# Side-chain swaps in a minibinder against ThiS

A lone phenylalanine sits just ahead of the glycine-rich tail of ThiS, a bacterial sulfur carrier protein. It marks one edge of a site where strand-borne valines and an isoleucine lie among charged residues. A 70-residue minibinder was modelled against this surface.

Target sequence: MTTSKAGKQAPATVSITLNGKARAVGTGLSVAGLLGELELEPGMVVVERNREILARDAIATTPVEDGDRIELVHFVGGG

Starting binder sequence: GPLPGDSLDGFTEEEVRALLARYHPALASAPFADLQAEFDRLPASPEEREIFRILLRLARAVKERRRRAR

A model of the two together, with the target as the first chain:
């Protein structure tokens, strides 16, 4: 009897379009989480998701989903 | 989705002007009513056109909010 070997599970990802380019990101992210991976604070950008500009108070509660089209417009030059 | 104007209430004219100065400096002082016509006279990459579309929507929301508030 062969003892089953525990395999590593690959992180689950979704595919989005970010500023016109395909990108894989982790599942379960909010838009705020996506911004965090990009080292951006919510106040540094305007976020448009699927042709809707997100209110700033929606950034933390809006999920990133497979197939999302996200455009980021930066207020500051450091980006 | 959010209602027009309500979802965009957090964006100010000063912020829209700053974004225009950053991304489309030739438009930074243009009246908001003229932005589309002035943009149409400029060369723009596909990315610059997508950014302009977003800025125009913000500018129009600001202009409409100011008109209604008197």
């Amino acid at each position: 009897m062969t003892t089953s070997k525990a395999g590593k599970q690959a992180p689950a990802t979704v595919s989005i379009t970010l500023n016109g380019k395909a990108r894989a990101v982790g599942t379960g992210l909010s838009v705020a989480g996506l911004l965090g991976e990009l080292e951006l604070e919510p106040g540094m950008v305007v976020v448009e998701r699927n042709r809707e500009i997100l209110a700033r108070d929606a950034i933390a509660t809006t999920p990133v989903e497979d197939g999302d089209r996200i455009e980021l417009v930066h207020f500051v030059g450091g980006g | 989705g959010p209602l027009p104007g309500d979802s965009l209430d957090g964006f100010t004219e000063e912020e829209v002007r700053a974004l225009l100065a950053r991304y489309h400096p030739a438009l930074a002082s243009a009246p908001f009513a003229d932005l589309q016509a002035e943009f149409d006279r400029l060369p723009a990459s596909p990315e610059e056109r997508e950014i302009f579309r977003i800025l125009l929507r913000l500018a129009r929301a600001v202009k409409e909010r100011r008109r209604r508030a008197r």

All structures and effects on binding were computed predictions, not measurements. Each variant was built from, and compared with, the best design so far, called the parent sequence.

Initially, the binder's N-terminal loop lay over target V46, I53 and R56. Its helix 1 met that phenylalanine, target F75, and its neighbors, while helix 3 crossed target E48, I53, E71 and V73. Below, residues belong to the binder unless marked as the target's.

## L8→F/L55→R

Loop residue L8 rested on target I53, while L55 in helix 3 only grazed target V73. The variant came out far behind in the prediction. No reliable pose emerged, so neither the extra bulk nor the new charge could be singled out.

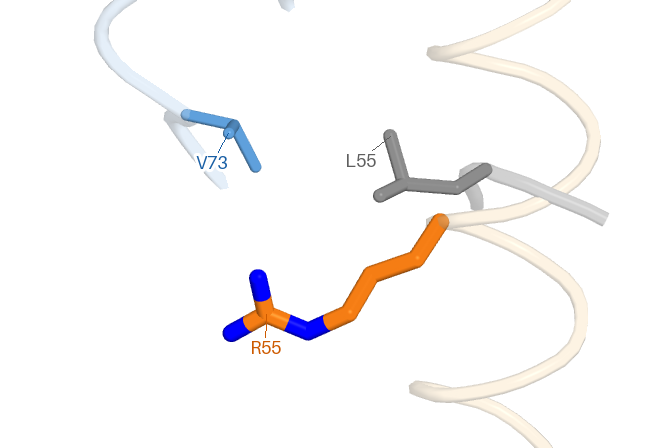
L55→R beside target V73, with the old side chain gray, the new one orange and the target blue. Dashes in these pictures mark polar contacts in a single prediction; a bond that most other predictions lack is treated as absent in the text.

## F11→D/E15→D/L55→F

F11 in the loop covered target V46, I53 and R56. E15 in helix 1 formed a salt bridge with target R56 and touched target F75, and L55 skimmed target V73. These swaps were computed to be strongly unfavorable. The binder could not be placed with confidence; one plausible cost was putting a carboxylate where a ring had covered nonpolar surface.

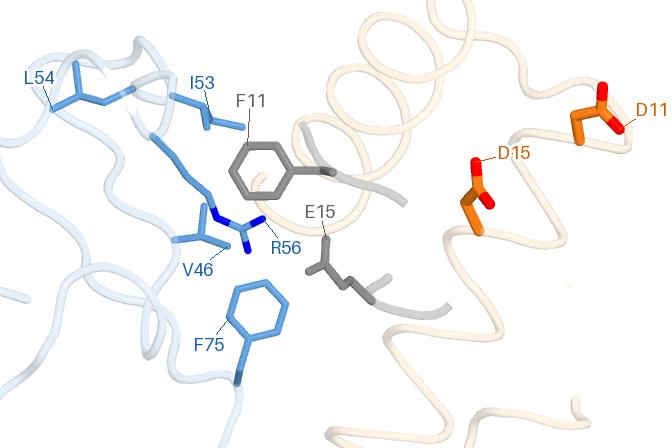
F11→D/E15→D, overlaid on the parent's pose, with target V46, I53, R56 and F75.

## E15→I/L19→Y/Y23→Q

Along helix 1, E15 paired with target R56 and joined L19 against target F75, while Y23 touched target V73 and H74, hydrogen-bonding to the latter's backbone. In the prediction, the variant fell far behind. Without a dependable pose, contacts could not explain the loss.

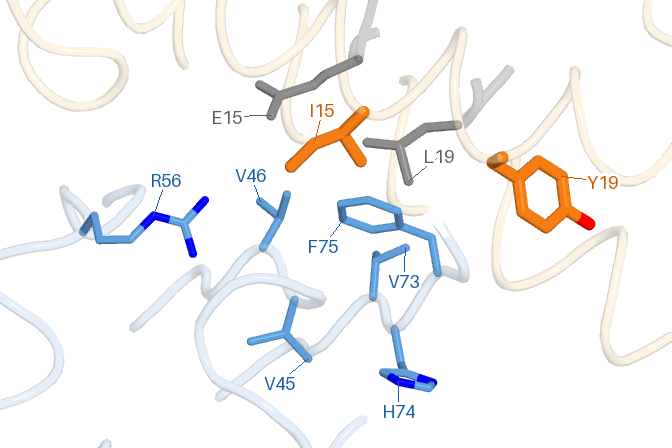
E15→I/L19→Y near target V46, R56 and F75.

## F11→Q/I54→N/R57→Q

F11 lay against target V46, I53 and R56. In helix 3, I54 nestled among target E48, I53, E71 and V73, and R57 bonded to target E48 and the backbone of target R51. The combination was computed to be highly unfavorable. No convincing complex formed, perhaps because neutral amides supplied neither nonpolar packing nor a complementary charge.

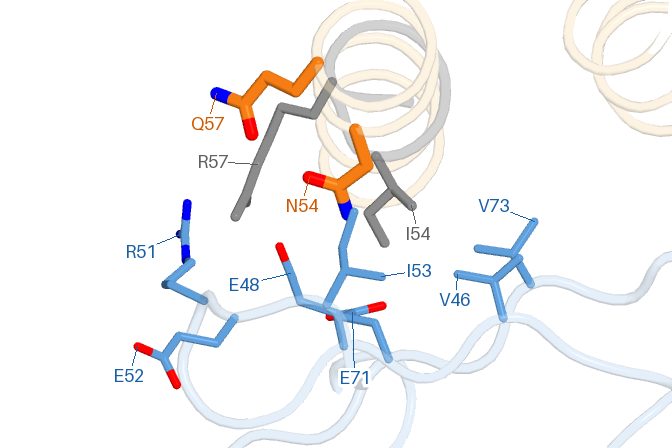
I54→N/R57→Q, overlaid on the parent's pose, with target E48, R51, I53 and V73.

## G10→E/F11→Y/E50→R

In the loop, G10 scarcely reached target R56, and F11 covered target V46, I53 and R56. E50 in helix 3 sat near the like charge of target E71. This variant came out ahead in the prediction and became the parent sequence.

R50 formed a salt bridge with target E71 and a hydrogen bond to the backbone of target N19. E10 bonded to the backbone of target R56, and Y11 touched target V46, R56 and F75. Elsewhere, S7 gained contacts, while E15 lost its salt bridge. Turning repulsion into attraction probably helped, although the three swaps were never separated.

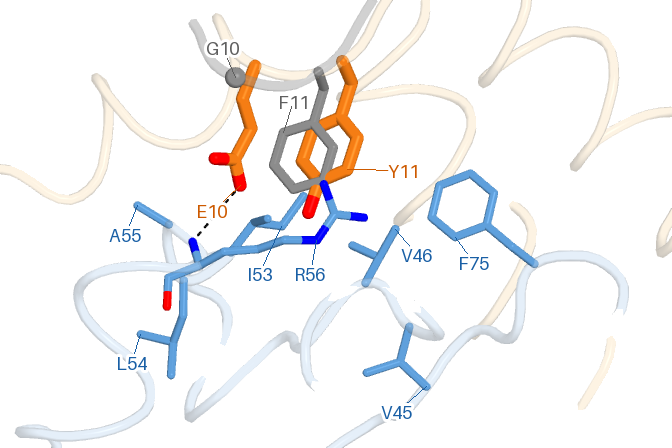
G10→E/F11→Y with target V46, I53, R56 and F75.

## S7→P/K63→L

S7 in the loop lay along target I53, L54 and A55, hydrogen-bonding to the backbone of the first. K63 in helix 3 had no lasting target contact. The pair was computed to be favorable, and both swaps were carried forward. P7 kept the packing without the hydrogen bond, and L63 stayed off the interface. The contacts did not explain the gain, though proline may have stiffened the loop.

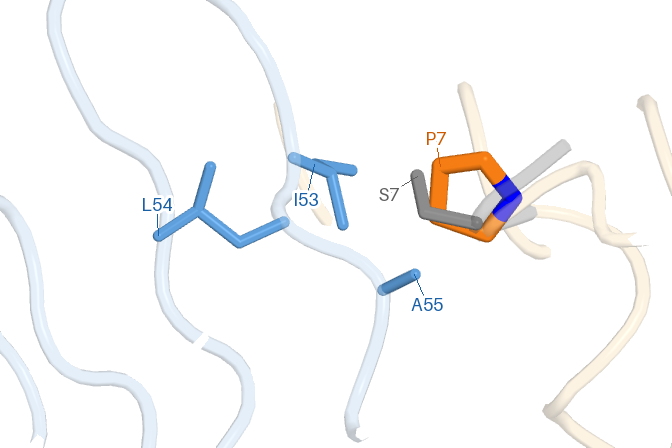
S7→P beside target I53, L54 and A55.

## E10→W/R22→I/R50→M

E10 bonded to the backbone of target R56. R22 in helix 1 bonded to that of target H74 and touched target V76, while R50 engaged target N19 and E71. The prediction put this variant far behind. W10 lay on target A55 and R56, I22 on target F75 and M50 on target E71, but their polar bonds were gone. Packing alone apparently could not replace them.

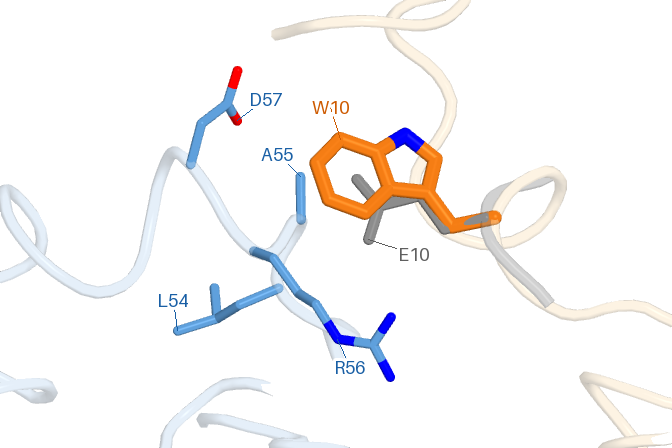
E10→W near target A55, R56 and D57.

## Y23→Q/R53→A

Y23 touched target V73 and bonded to the backbone of target H74. R53 in helix 3 paired with target E48 and leaned on target R51. Together the swaps were computed to be unfavorable. Neither replacement held a steady contact, suggesting that the lost ring, the lost salt bridge or both had mattered.

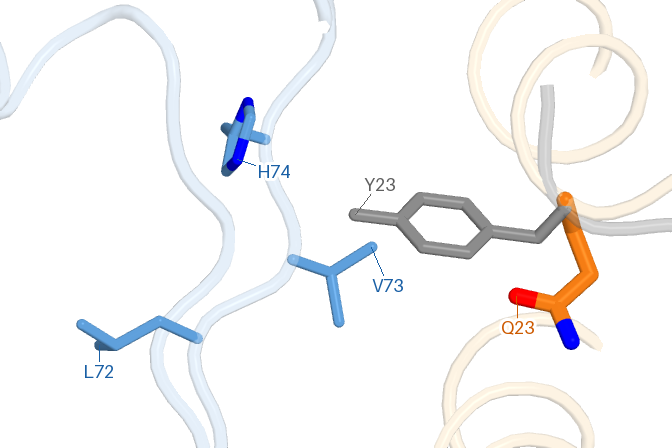
Y23→Q beside target L72, V73 and H74.

## P7→M/R50→H/I54→M

P7 lined target I53, L54 and A55, R50 engaged target N19 and E71, and I54 sat among target E48, I53, E71 and V73. The variant finished far behind in the prediction, with no trustworthy pose. Histidine is shorter than arginine and mostly neutral, and methionine is more flexible than either residue it replaced, but the cause remained unresolved.

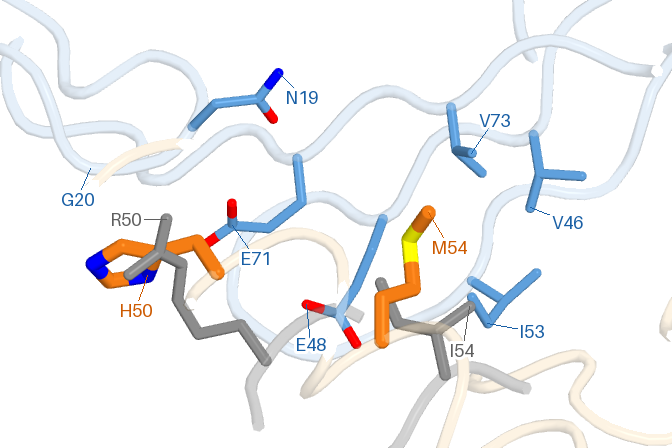
R50→H/I54→M with target N19, E48, I53, E71 and V73.

## Y23→H/E47→R

Y23 met target V73 and the backbone of target H74, whereas E47 in helix 3 had no steady partner on the target. The swaps were computed to be favorable and entered the parent sequence.

H23 preserved the tyrosine's contacts. R47 formed a salt bridge with target E71 and hydrogen bonds to target N19 and the backbone of target L72. R22 also gained contact with target F75, and I51 with target V73. The arginine's polar network offered a likely explanation, though histidine may have contributed.

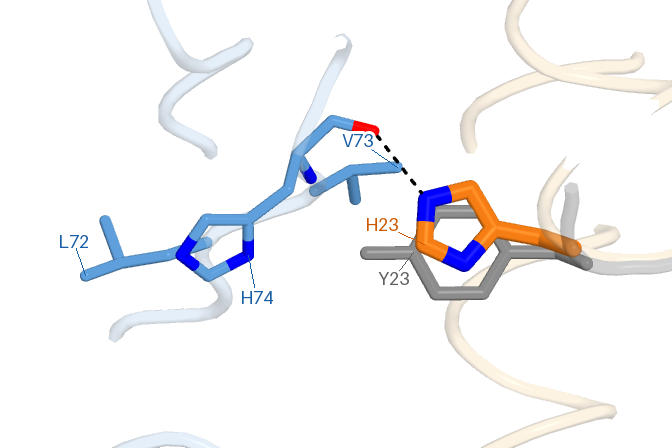
Y23→H beside target L72, V73 and H74.

## L19→I/R22→F/R47→W

L19 touched target F75, R22 stretched along target H74 to V76, and R47 linked target N19, E71 and L72. This variant came out far behind in the prediction. I19 still reached target F75, but F22 only brushed target H74, and W47 merely rested on target N19. The aromatic replacements probably cost the arginines' polar bonds while adding little packing.

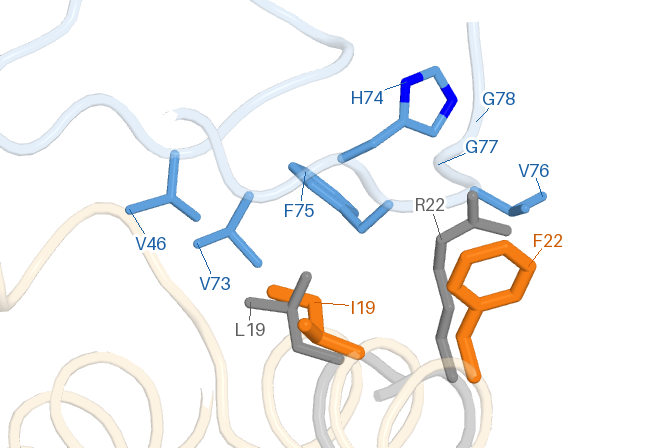
L19→I/R22→F near target H74, F75 and V76.

## L19→K/R57→W

L19 rested on target F75, while R57 bonded to the backbone of target R51 and touched target I53. The computed effect was strongly unfavorable. K19 reached target V46 and F75, and W57 spread over target R51, E52 and I53 without the hydrogen bond. R22 also let go of target H74. Lost backbone bonds, or a charge beside nonpolar residues, may have outweighed the added packing.

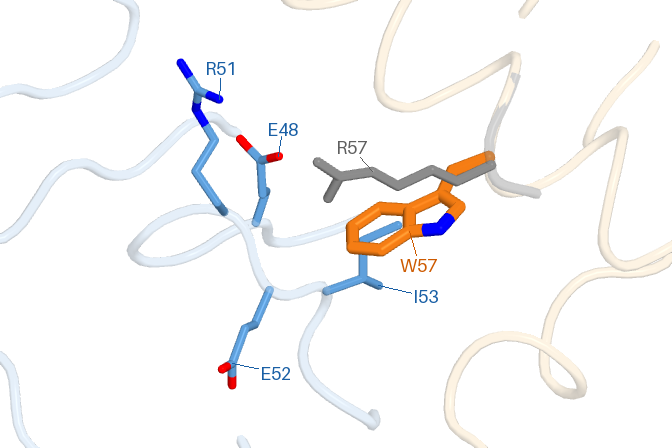
R57→W with target E48, R51, E52 and I53.

## L19→Y/R22→A/R53→K

L19 and R22 both touched target F75, with R22 also bonding to the backbone of target H74, and R53 paired with target E48. The variant trailed far behind in the prediction. Its placement was too uncertain to explain the result, although alanine has no side-chain donor to replace arginine's.

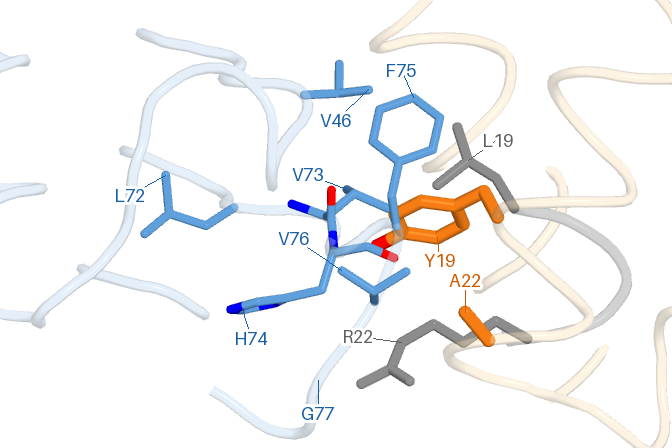
L19→Y/R22→A, overlaid on the parent's pose, with target H74, F75 and V76.

## P7→R/R22→E/R47→G

P7 lay on target I53 and A55, R22 on target H74 to V76, and R47 among target N19, E71 and L72. These swaps were computed to be unfavorable. R7 hardly reached target A55, E22 retained only target V76, and G47 made no stable contact. The thinner interface probably accounted for the decline; notably, a carboxylate cannot donate hydrogen bonds as arginine does.

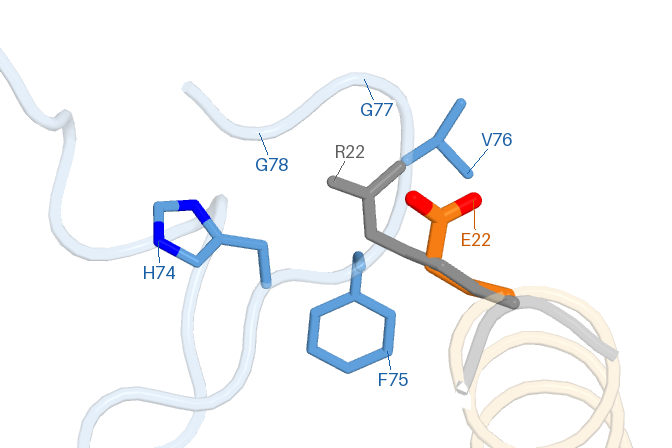
R22→E beside target H74, F75 and V76.

## Y11→E/L19→M

Y11 spanned target V46, R56 and F75, the last of which also met L19. In the prediction, the variant landed far behind. E11 formed a salt bridge with target R56 but gave up the ring's packing, while M19 touched target V46 and F75. The new ion pair seemed a poor trade for aromatic cover, though methionine's share was unknown.

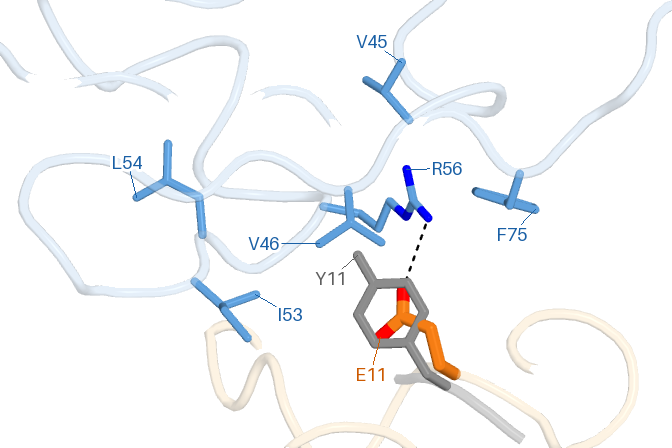
Y11→E with target V46, R56 and F75.

## R53→D/R57→W

R53 formed a salt bridge with target E48, and R57 bonded to the backbone of target R51. Replacing both was computed to be strongly unfavorable. D53 lost steady contact, W57 lay on target R51 and I53 without the bond, and R47 released the backbone of target L72. The acidic target E48 probably favored a positive neighbor over another carboxylate.

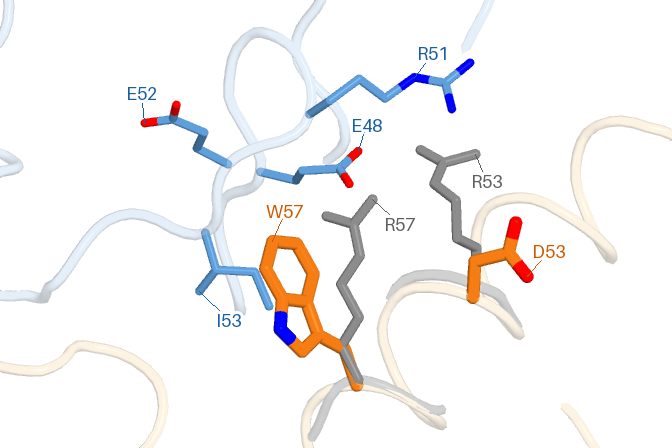
R53→D/R57→W near target E48, R51 and I53.

## L19→H/R22→F

L19 met target F75, and R22 ran along target H74 to V76, bonding to the backbone. The variant came out behind in the prediction. H19 reached target V46, V73 and F75, but F22 touched only target V76, and Y11 and E15 lost target F75. Broader contact at position 19 apparently did not offset those losses.

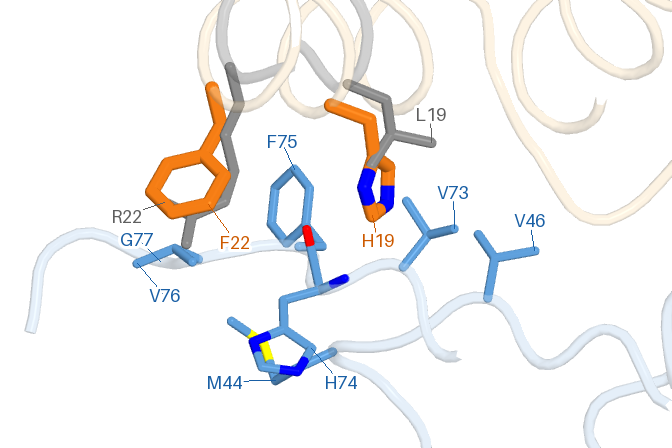
L19→H/R22→F with target V46, V73, F75 and V76.

## E15→L/L58→M

E15 touched target F75, and L58 in helix 3 covered target V46 and I53. The pair was computed to be unfavorable. L15 kept target F75, but M58 retained only target V46. Y11 also slipped off target F75 and R22 lost its backbone bond, suggesting that the swaps disturbed neighboring contacts.

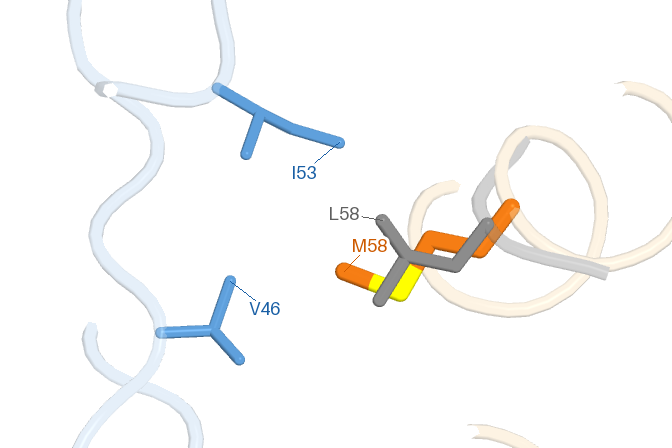
L58→M beside target V46 and I53.

## What ThiS wants from a binder

The best design was the parent sequence established by Y23→H/E47→R. It carried S7→P/G10→E/F11→Y/Y23→H/E47→R/E50→R/K63→L and came out far ahead of the start in the prediction, with a confidently modelled interface.

Final binder sequence: GPLPGDPLDEYTEEEVRALLARHHPALASAPFADLQAEFDRLPASPRERRIFRILLRLARAVLERRRRAR

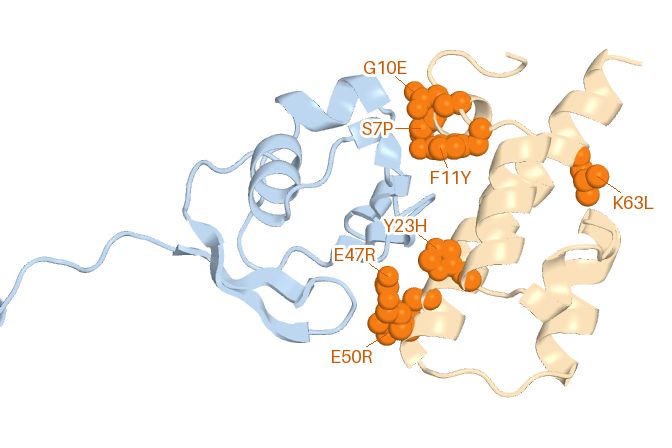
The final complex, with the target pale blue, the binder pale orange and side chains that differ from the start as orange spheres.

The predictions favored nonpolar cover for target V46, I53, V73 and F75, supplied by an aromatic ring at binder position 11 and by P7, L8, L19, I51, I54 and L58. Around this center they favored arginines: R47 and R50 facing target E71 and N19, and R53 facing target E48. They also favored side chains able to hydrogen-bond to the target's backbone: E10 to target R56, R57 to target R51, and R22 and a polar ring at position 23 to target H74.

The changes to avoid, according to these predictions, were acids or amides at positions 11 and 54 where tried, acids facing the target's glutamates, and nonpolar or aromatic replacements for the bonding arginines. Every variant that replaced L19 also fell behind. Because swaps always came in groups, these preferences remained inferences, but together they pointed to a closely fitted nonpolar center bordered by complementary charges and backbone hydrogen bonds.